# Fitting an antibody to an SCP2 domain

One aspartate stood out on this target, an SCP2 domain-containing protein: a charged loop residue right beside a greasy patch of helical methionines. We'll follow an antibody Fv around that site, comparing each variant with the template, meaning the best design up to that point. All structures and outcomes were computed, and none was confirmed by experiment.

The target: MSVEKIFEKLEQSFNAEAAQGLDLVFQFNIEDDKTYHLVINDGTCKLHEGAHDDPSVTLIMNSETLEEVVSGETDGMQAFMAGQLRAEGDMMLATKLGDLFKMG

The starting antibody: VH: EVQLQESGPSLVKPSQTLSLTCSVTGDSRIIKSLSWIRKFPGNKLEYMGYILSGRYIDYHPSLKSRISITRDTSKNQHYLQLSSVTTEDTATYYCANLNEFYWGEGTLVTVSA VL: DIVLTQSPATLSVTPGDSVSLSCRASQSDVFFLHWYQQKSHESPRLLIKYTKMLSSGIPSRFSGSGSGTDFTLSINSVETEDFGMYFCQQLSFDGVTFGGGTKLEIK

Predicted starting complex, target first:
Amino acid sequence: MSVEKIFEKLEQSFNAEAAQGLDLVFQFNIEDDKTYHLVINDGTCKLHEGAHDDPSVTLIMNSETLEEVVSGETDGMQAFMAGQLRAEGDMMLATKLGDLFKMG
Amino acid sequence: EVQLQESGPSLVKPSQTLSLTCSVTGDSRIIKSLSWIRKFPGNKLEYMGYILSGRYIDYHPSLKSRISITRDTSKNQHYLQLSSVTTEDTATYYCANLNEFYWGEGTLVTVSA
Amino acid sequence: DIVLTQSPATLSVTPGDSVSLSCRASQSDVFFLHWYQQKSHESPRLLIKYTKMLSSGIPSRFSGSGSGTDFTLSINSVETEDFGMYFCQQLSFDGVTFGGGTKLEIK
Repeated sequence: MSVEKIFEKLEQSFNAEAAQGLDLVFQFNIEDDKTYHLVINDGTCKLHEGAHDDPSVTLIMNSETLEEVVSGETDGMQAFMAGQLRAEGDMMLATKLGDLFKMG
Repeated sequence: EVQLQESGPSLVKPSQTLSLTCSVTGDSRIIKSLSWIRKFPGNKLEYMGYILSGRYIDYHPSLKSRISITRDTSKNQHYLQLSSVTTEDTATYYCANLNEFYWGEGTLVTVSA
Repeated sequence: DIVLTQSPATLSVTPGDSVSLSCRASQSDVFFLHWYQQKSHESPRLLIKYTKMLSSGIPSRFSGSGSGTDFTLSINSVETEDFGMYFCQQLSFDGVTFGGGTKLEIK
């Protein structure tokens, strides 16, 4: 599955109710593809290509790990502990990704 | 290298607002978020809340009605305000980054008539 | 909130003893568990991050283990500079909480 399709699936799983009152940027550095970022603003979610000037958290993984996490085959916490997923920035915020998107 | 330092009054009267400043020195770009933690007499630590880049603020629910955490990026300073204090708010107050594990030295605030 | 229960509350030992400090979580959905040492009039000092990763500059006599709800900080051959308070800290969806602490004191 292409990275673009994986992010499309992720956007479709967005939980707007859980995102009320949030103003966040999640950046995704996909090691074998491009950098992307998701802008979450008060219950809305929009994907952009490229790096953001000031992301709240940056997640680093390859496209295989991205697909496994988005599909629910691999838990994001397990991927992090295994070194398949790395994070920079606010780790507390990184834990909110599972609340904002219904993966699986 | 980053250093965090709390400052503010050491004595506050009941019903007043406790106001503290956390100054960030060194490479302040490393510190993207800042938490406030307090330690009560008896050594209990309580997470109070945090602020991320001035946009996202999370408060502990027990303090939500009387806590305010703000930031001034031009001064590399963060602020804690706790309103309507009582003697039960007597504690050592710390600012910290809990992602990179930087802690300030702490400042004791006594609430007493 | 996830409650972290540390036991024992006080542990009296002689230098050279080996000890284990317990941190038990009320729920198993803890994402990250860290251990701090705090001596009198000092700020908390990180010892162990992510359950078992030794922080830079911390002696190898300190180690961490555990999973789920049960976490342990071990000190192999306690030295005189090790006396003080020890706290566990967790991060979960519910946010950050700290344990009540264990006081390690000289017998």

Numbering runs sequentially along each chain, without an antibody scheme. At the start, heavy-chain Ser33 and Tyr50 hydrogen-bonded to that aspartate, Asp90, while the light chain covered target Met77, Phe80, Met91, Met92 and Thr95.

## Around Asp90 and the methionine patch

Introducing heavy-chain Ser33 to Asp, heavy-chain Arg55 to Tyr and light-chain Phe93 to Trp left predicted affinity about unchanged. Ser33 had bonded to target Asp90, Arg55 had grazed Asp23, and Phe93 had rested on Thr95. The variant could not be placed reliably, so its contacts offered no explanation.

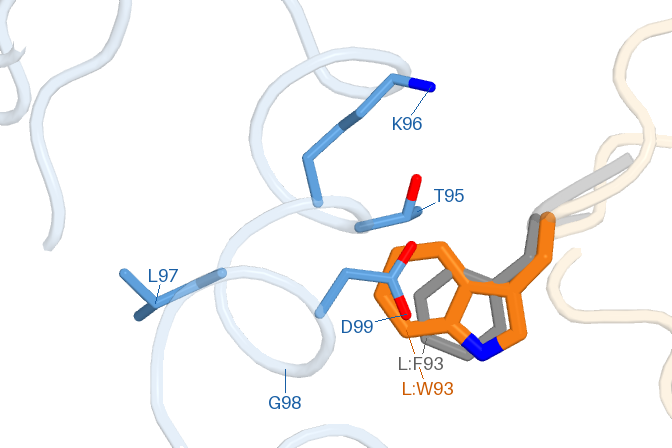
Light-chain Phe93 to Trp, overlaid on the earlier pose, with the old side chain gray, the new one orange and target residues, including Thr95 and Asp99, blue. These views use one predicted model apiece and draw its polar contacts as dashes; some don't hold up in repeat predictions, and the text doesn't count them.

Relative to the template, light-chain Phe31 to Trp seemed to leave modelled complex formation unaffected. Either ring in CDR-L1 lay against target Met77 and Thr95, so the larger one found no new partner.

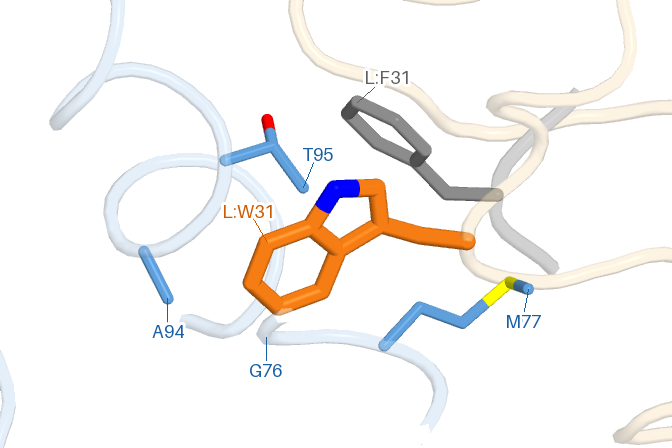
Light-chain Phe31 to Trp beside target Met77 and Thr95.

Predicted binding under heavy-chain Asn99 to Leu was impaired. This CDR-H3 asparagine had touched target Asp90 and Met91 and hydrogen-bonded to the Met91 backbone. A leucine side chain cannot make that bond, but with the variant's pose uncertain, the cause stayed open.

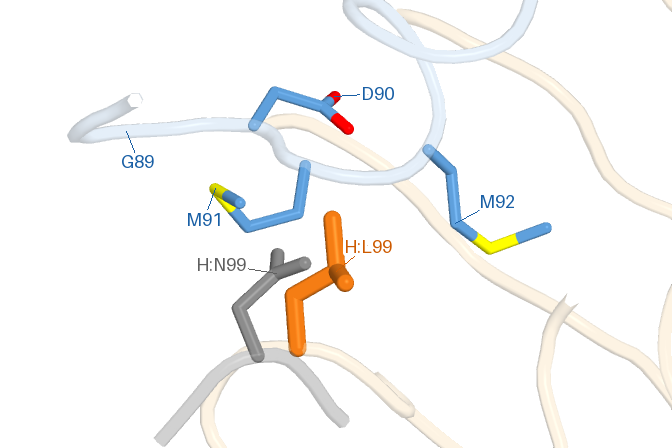
Heavy-chain Asn99 to Leu near target Asp90 and Met91.

Introducing heavy-chain Asn99 to Gly greatly increased predicted affinity, and this variant became the template. Glycine only brushed target Gly89 through Met92, and the antibody shifted. Heavy-chain Tyr50 and Leu52 let go of Asp90, while heavy-chain Lys32 reached target Ser56 and Leu93, and heavy-chain Ser53 reached Asp23. Removing the side chain probably made room for a better overall fit.

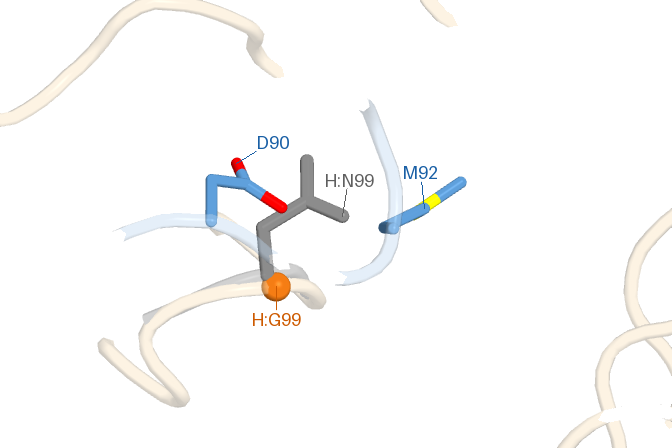
Heavy-chain Asn99 to Gly near target Asp90 and Met92, with the old binder overlaid on the new pose.

Against this new template, heavy-chain Asn97 to His seemed to strongly disfavor modelled complex formation. Both residues hydrogen-bonded to target Asp90, and histidine also pressed against it. Contacts rearranged elsewhere, with heavy-chain Lys32 leaving target Leu93, so the ring may have been too bulky for this spot.

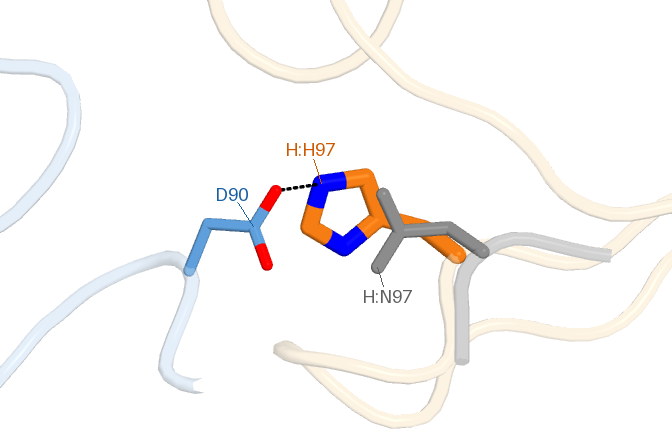
Heavy-chain Asn97 to His beside target Asp90.

## Across both chains' footprints

Computed binding under heavy-chain Arg29 to Lys was essentially preserved, and the template stayed. Both long, positive side chains lay against target Asp54, which plausibly made them interchangeable in CDR-H1.

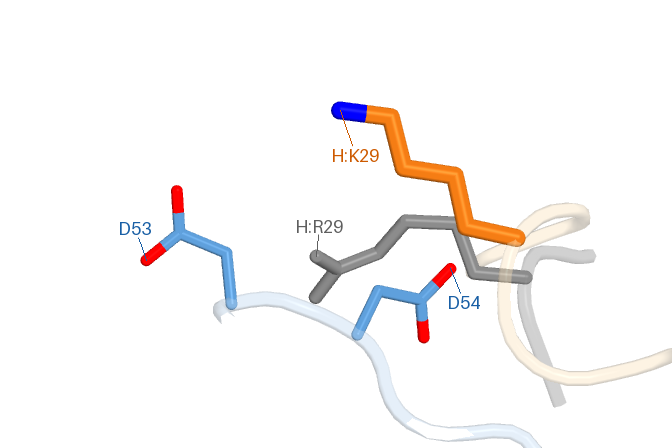
Heavy-chain Arg29 to Lys near target Asp53 and Asp54.

Introducing light-chain Phe31 to Trp, Phe32 to Ser and Leu91 to Met sharply decreased predicted affinity. The new tryptophan and methionine both widened their contacts. But Phe32 had covered target Met77 and Met91, and serine hardly reached Met77. Aromatic rings pair well with methionine, so the lost ring was the likely culprit, although it was never tested alone.

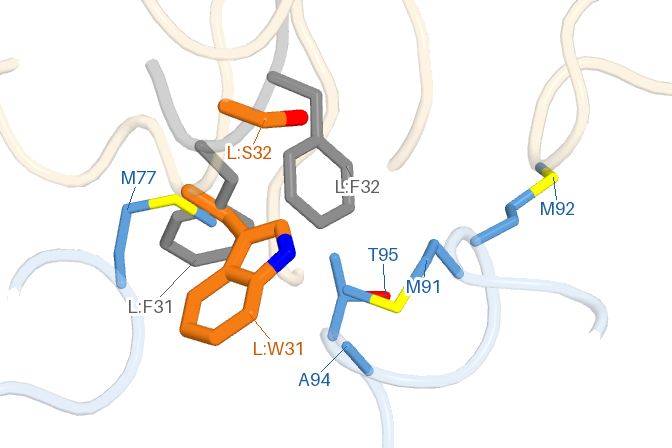
Light-chain Phe31 to Trp and Phe32 to Ser near target Met77, Met91 and Thr95.

Relative to the template, heavy-chain Gly99 to Arg was predicted to disfavor the complex severely. Glycine had sat close to target Gly89 through Met92. No dependable pose emerged for arginine, though a shortage of space would fit the earlier results here.

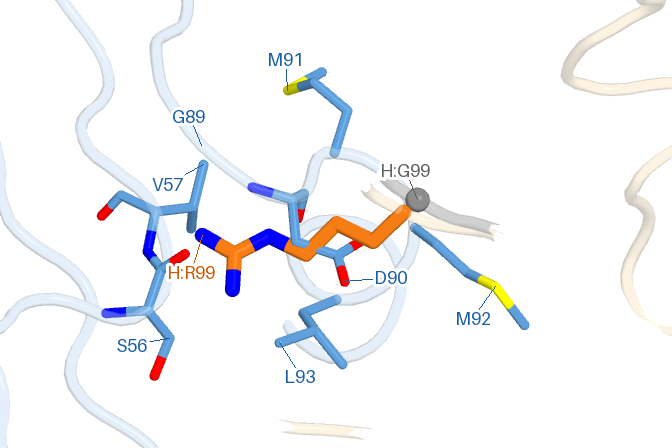
Heavy-chain Gly99 to Arg, overlaid on the earlier pose, near target Asp90, Met91 and Met92.

## CDR-H2 and the edges of the site

Predicted binding under heavy-chain Gly54 to His was impaired. Glycine had skimmed target Gly21 and Asp23, and histidine merely skimmed Gln20 and Gly21. Its neighbors gained some packing, but heavy-chain Lys32 lost its salt bridge to target Asp54, and heavy-chain Arg55 its backbone hydrogen bond to Gly21. Glycine may have allowed a loop shape that supported both.

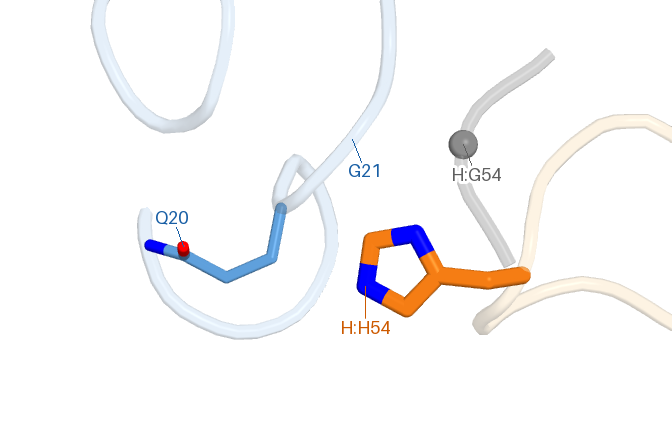
Heavy-chain Gly54 to His near target Gln20 and Gly21, with the old binder overlaid on the new pose.

Introducing heavy-chain Arg55 to His decreased computed affinity. The backbone bond to target Gly21 survived, while packing on Gly21 and a salt bridge to Asp42 disappeared. Farther off, heavy-chain Glu100 lost its bond to the target Asp90 backbone and sat near that residue's like charge. The contacts did not single out a cause.

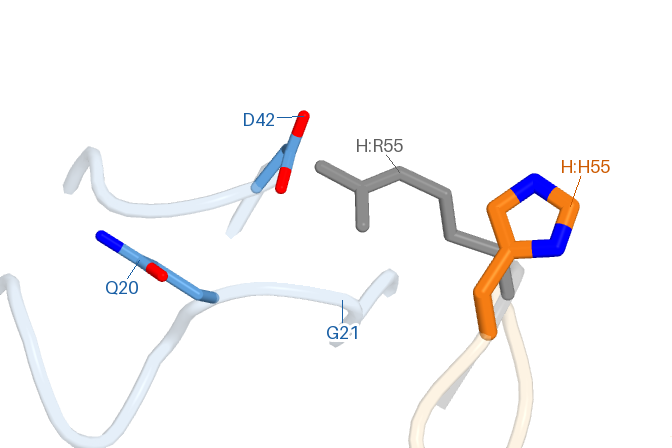
Heavy-chain Arg55 to His near target Gly21 and Asp42.

Compared with the template, heavy-chain Arg29 to Asn with light-chain Lys52 to Val and Leu91 to Trp seemed to disfavor the modelled complex. The first replacement gave up target Asp54, and the second a faint touch on Met81. Tryptophan kept target Met92 and added Thr95. We can't divide the blame among them.

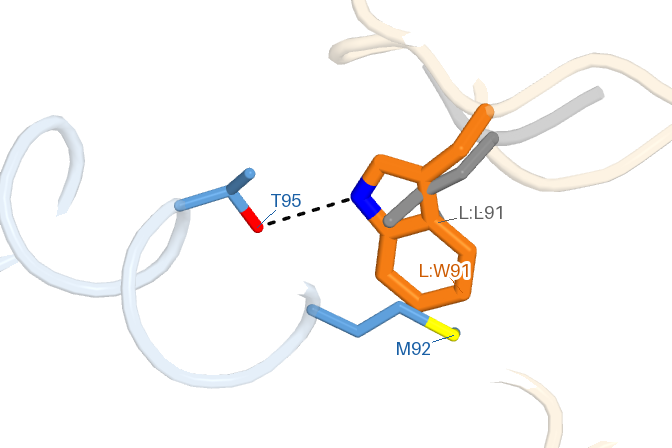
Light-chain Leu91 to Trp beside target Met92 and Thr95.

Predicted binding under heavy-chain Ser53 to Leu was badly impaired. Serine had nestled against target Asp23, the two backbones hydrogen-bonded. Leucine met target Leu24 instead, and the backbone bond from heavy-chain Arg55 to Gly21 went too. The hydrophobic side chain may have pulled CDR-H2 out of register.

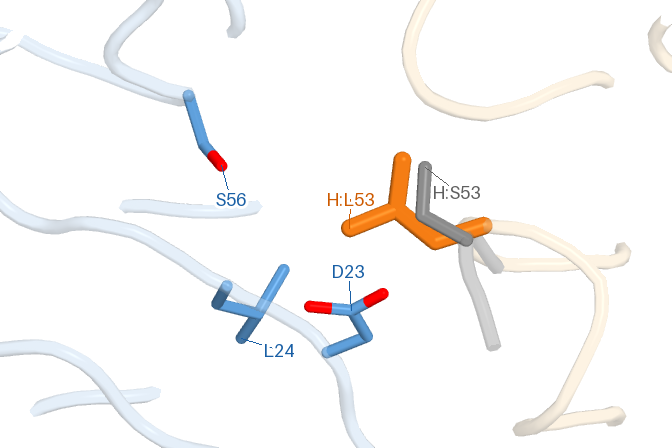
Heavy-chain Ser53 to Leu near target Asp23 and Leu24.

Introducing heavy-chain Ser53 to Lys, heavy-chain Glu100 to Asn and light-chain Phe93 to Tyr increased predicted affinity, and all three entered the template. Lysine lacked the backbone bond but laid a positive side chain against target Asp23. Asparagine loosened contact with target Gly89 and Asp90 while removing a negative charge there. Tyrosine leaned on target Asp99, which phenylalanine had only grazed. Better charge matching was plausible, though no replacement was isolated.

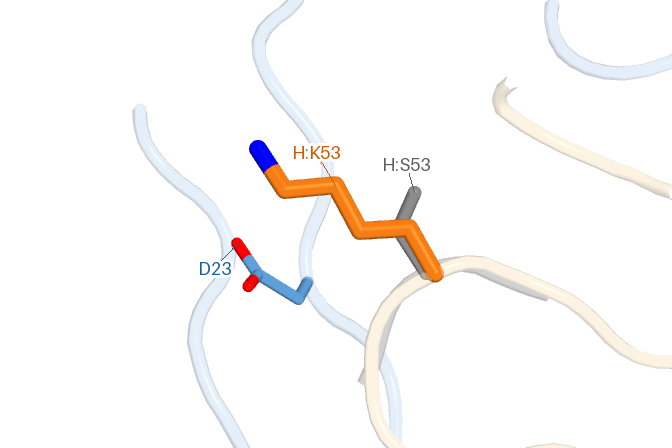
Heavy-chain Ser53 to Lys beside target Asp23.

Relative to that template, heavy-chain Leu52 to Ile seemed to favor modelled complex formation, and it was carried forward. Leucine had rested on target Leu93, whereas isoleucine also reached Leu22, Leu24 and Lys96. The backbone bond between heavy-chain Lys53 and target Asp23 formed as well. These side chains are isomers, so the gain probably came from shape.

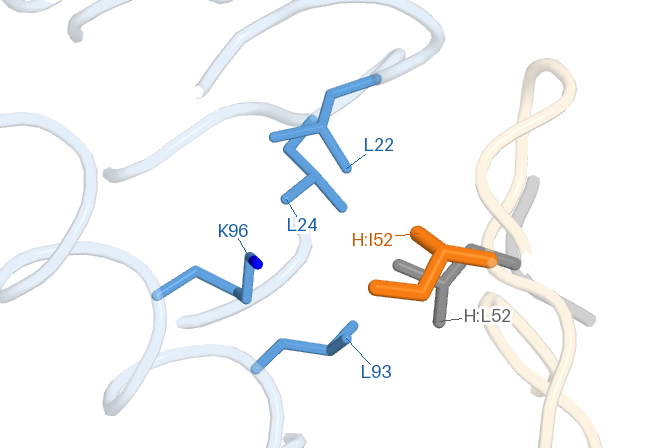
Heavy-chain Leu52 to Ile among target Leu22, Leu24, Leu93 and Lys96.

## The Asp90 loop and neighboring helices

Computed binding under heavy-chain Gly99 to Tyr was severely impaired. The ring pressed on target Asp90 and Met91, which glycine had scarcely touched. Yet heavy-chain Arg29 came away from target Asp54, and heavy-chain Lys32 from Ser56 and Leu93. Local packing was apparently bought at the expense of the wider fit.

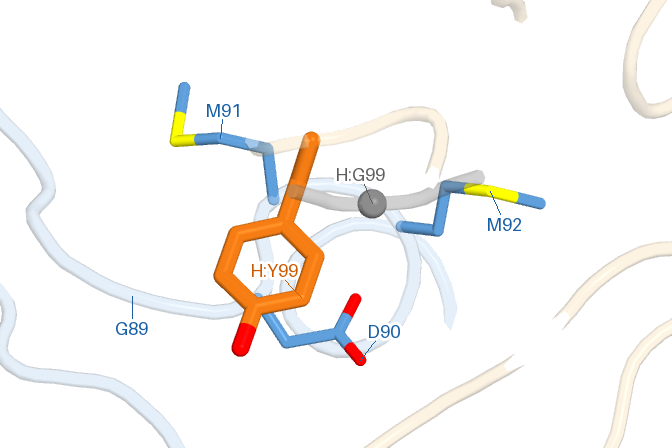
Heavy-chain Gly99 to Tyr beside target Asp90 and Met91.

Introducing heavy-chain Ile30 to Asn with light-chain Met53 to Phe and Tyr93 to Phe decreased predicted affinity. Heavy-chain position 30 had no lasting target contact either way. In the light chain, Phe53 newly grazed target Met81, Phe93 settled more firmly on Asp99, and Phe32 traded Met81 for Thr95. These small changes did not explain the loss.

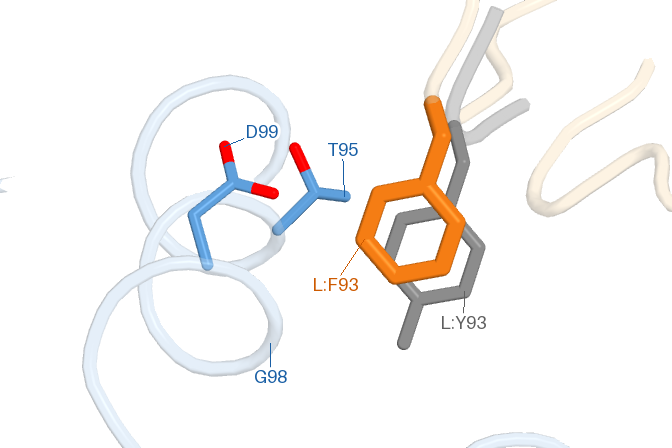
Light-chain Tyr93 to Phe near target Thr95, Gly98 and Asp99.

## Beside Gly21 and Lys96

Relative to the template, heavy-chain Arg55 to Asn seemed to leave modelled complex formation unaffected, and arginine stayed. Like histidine earlier, asparagine kept the backbone bond to target Gly21 and lost the salt bridge to Asp42. That bridge therefore looked dispensable, at least in this template.

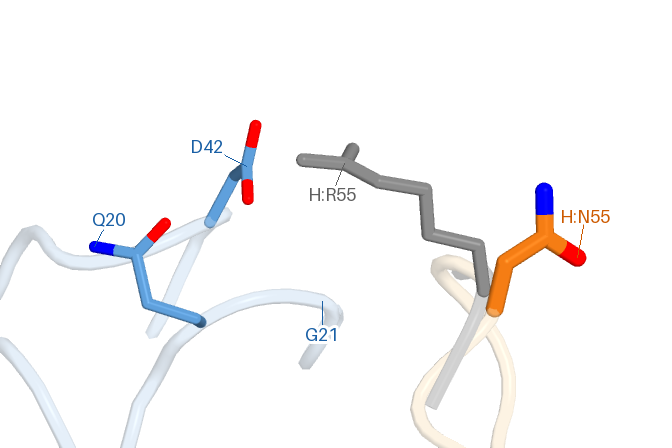
Heavy-chain Arg55 to Asn near target Gly21 and Asp42.

Predicted binding under heavy-chain Arg29 to Asn, Tyr50 to Arg and Tyr56 to Lys was greatly impaired. Asparagine kept only a slight hold on target Asp54. Tyr50 had covered target Met92, and Tyr56 had hydrogen-bonded to target Lys96. Both their replacements put positive charge near that lysine, so repulsion was a reasonable inference, though neither was tested separately.

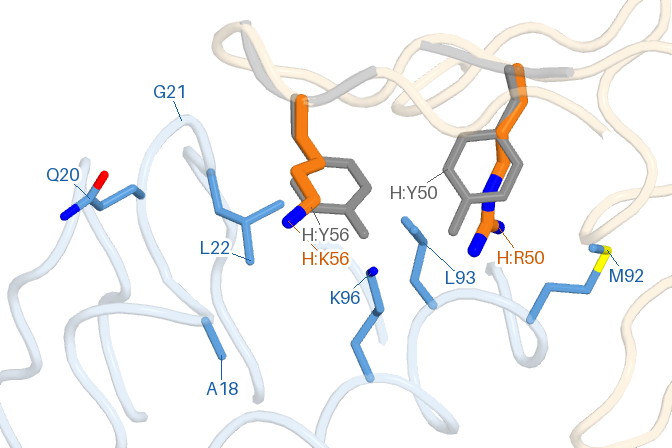
Heavy-chain Tyr56 to Lys and Tyr50 to Arg near target Leu22, Met92 and Lys96.

## The whole interface

The best design carried heavy-chain Leu52 to Ile, Ser53 to Lys, Asn99 to Gly and Glu100 to Asn, plus light-chain Phe93 to Tyr. Its interface was modelled with confidence, and its predicted binding was far better than the starting antibody's.

Its sequence: VH: EVQLQESGPSLVKPSQTLSLTCSVTGDSRIIKSLSWIRKFPGNKLEYMGYIIKGRYIDYHPSLKSRISITRDTSKNQHYLQLSSVTTEDTATYYCANLGNFYWGEGTLVTVSA VL: DIVLTQSPATLSVTPGDSVSLSCRASQSDVFFLHWYQQKSHESPRLLIKYTKMLSSGIPSRFSGSGSGTDFTLSINSVETEDFGMYFCQQLSYDGVTFGGGTKLEIK

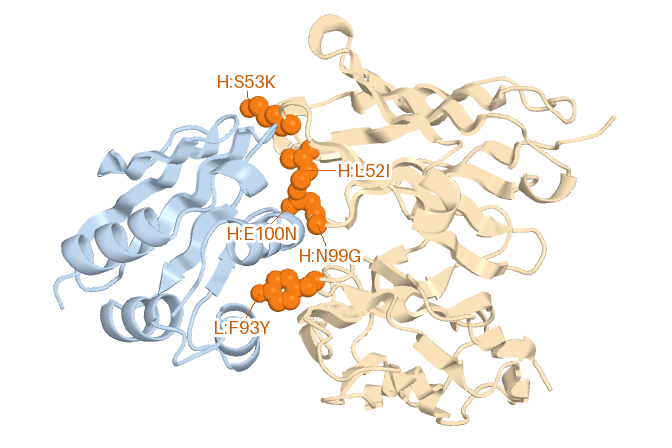
The whole final complex, with the target pale blue, the antibody pale orange and side chains that differ from the start as orange spheres.

So what did this target want? Beside target Asp90, the predictions favored a compact CDR-H3, with glycine at heavy-chain 99 and a hydrogen-bonding asparagine at 97. In CDR-H2, they favored isoleucine at 52 against the target's leucines, glycine at 54, and backbone pairing with target Gly21 and Asp23.

On the weaker evidence of combined replacements, they favored aromatic rings at light-chain 32 and heavy-chain 50 over the methionines, and tyrosine at heavy-chain 56 beside target Lys96. Facing the target's aspartates, they leaned toward lysine at heavy-chain 53 and a neutral residue at 100.

They argued against bulk at heavy-chain 97 or 99, leucine at 53, histidine at 54 or 55, and, probably, positive charge next to target Lys96.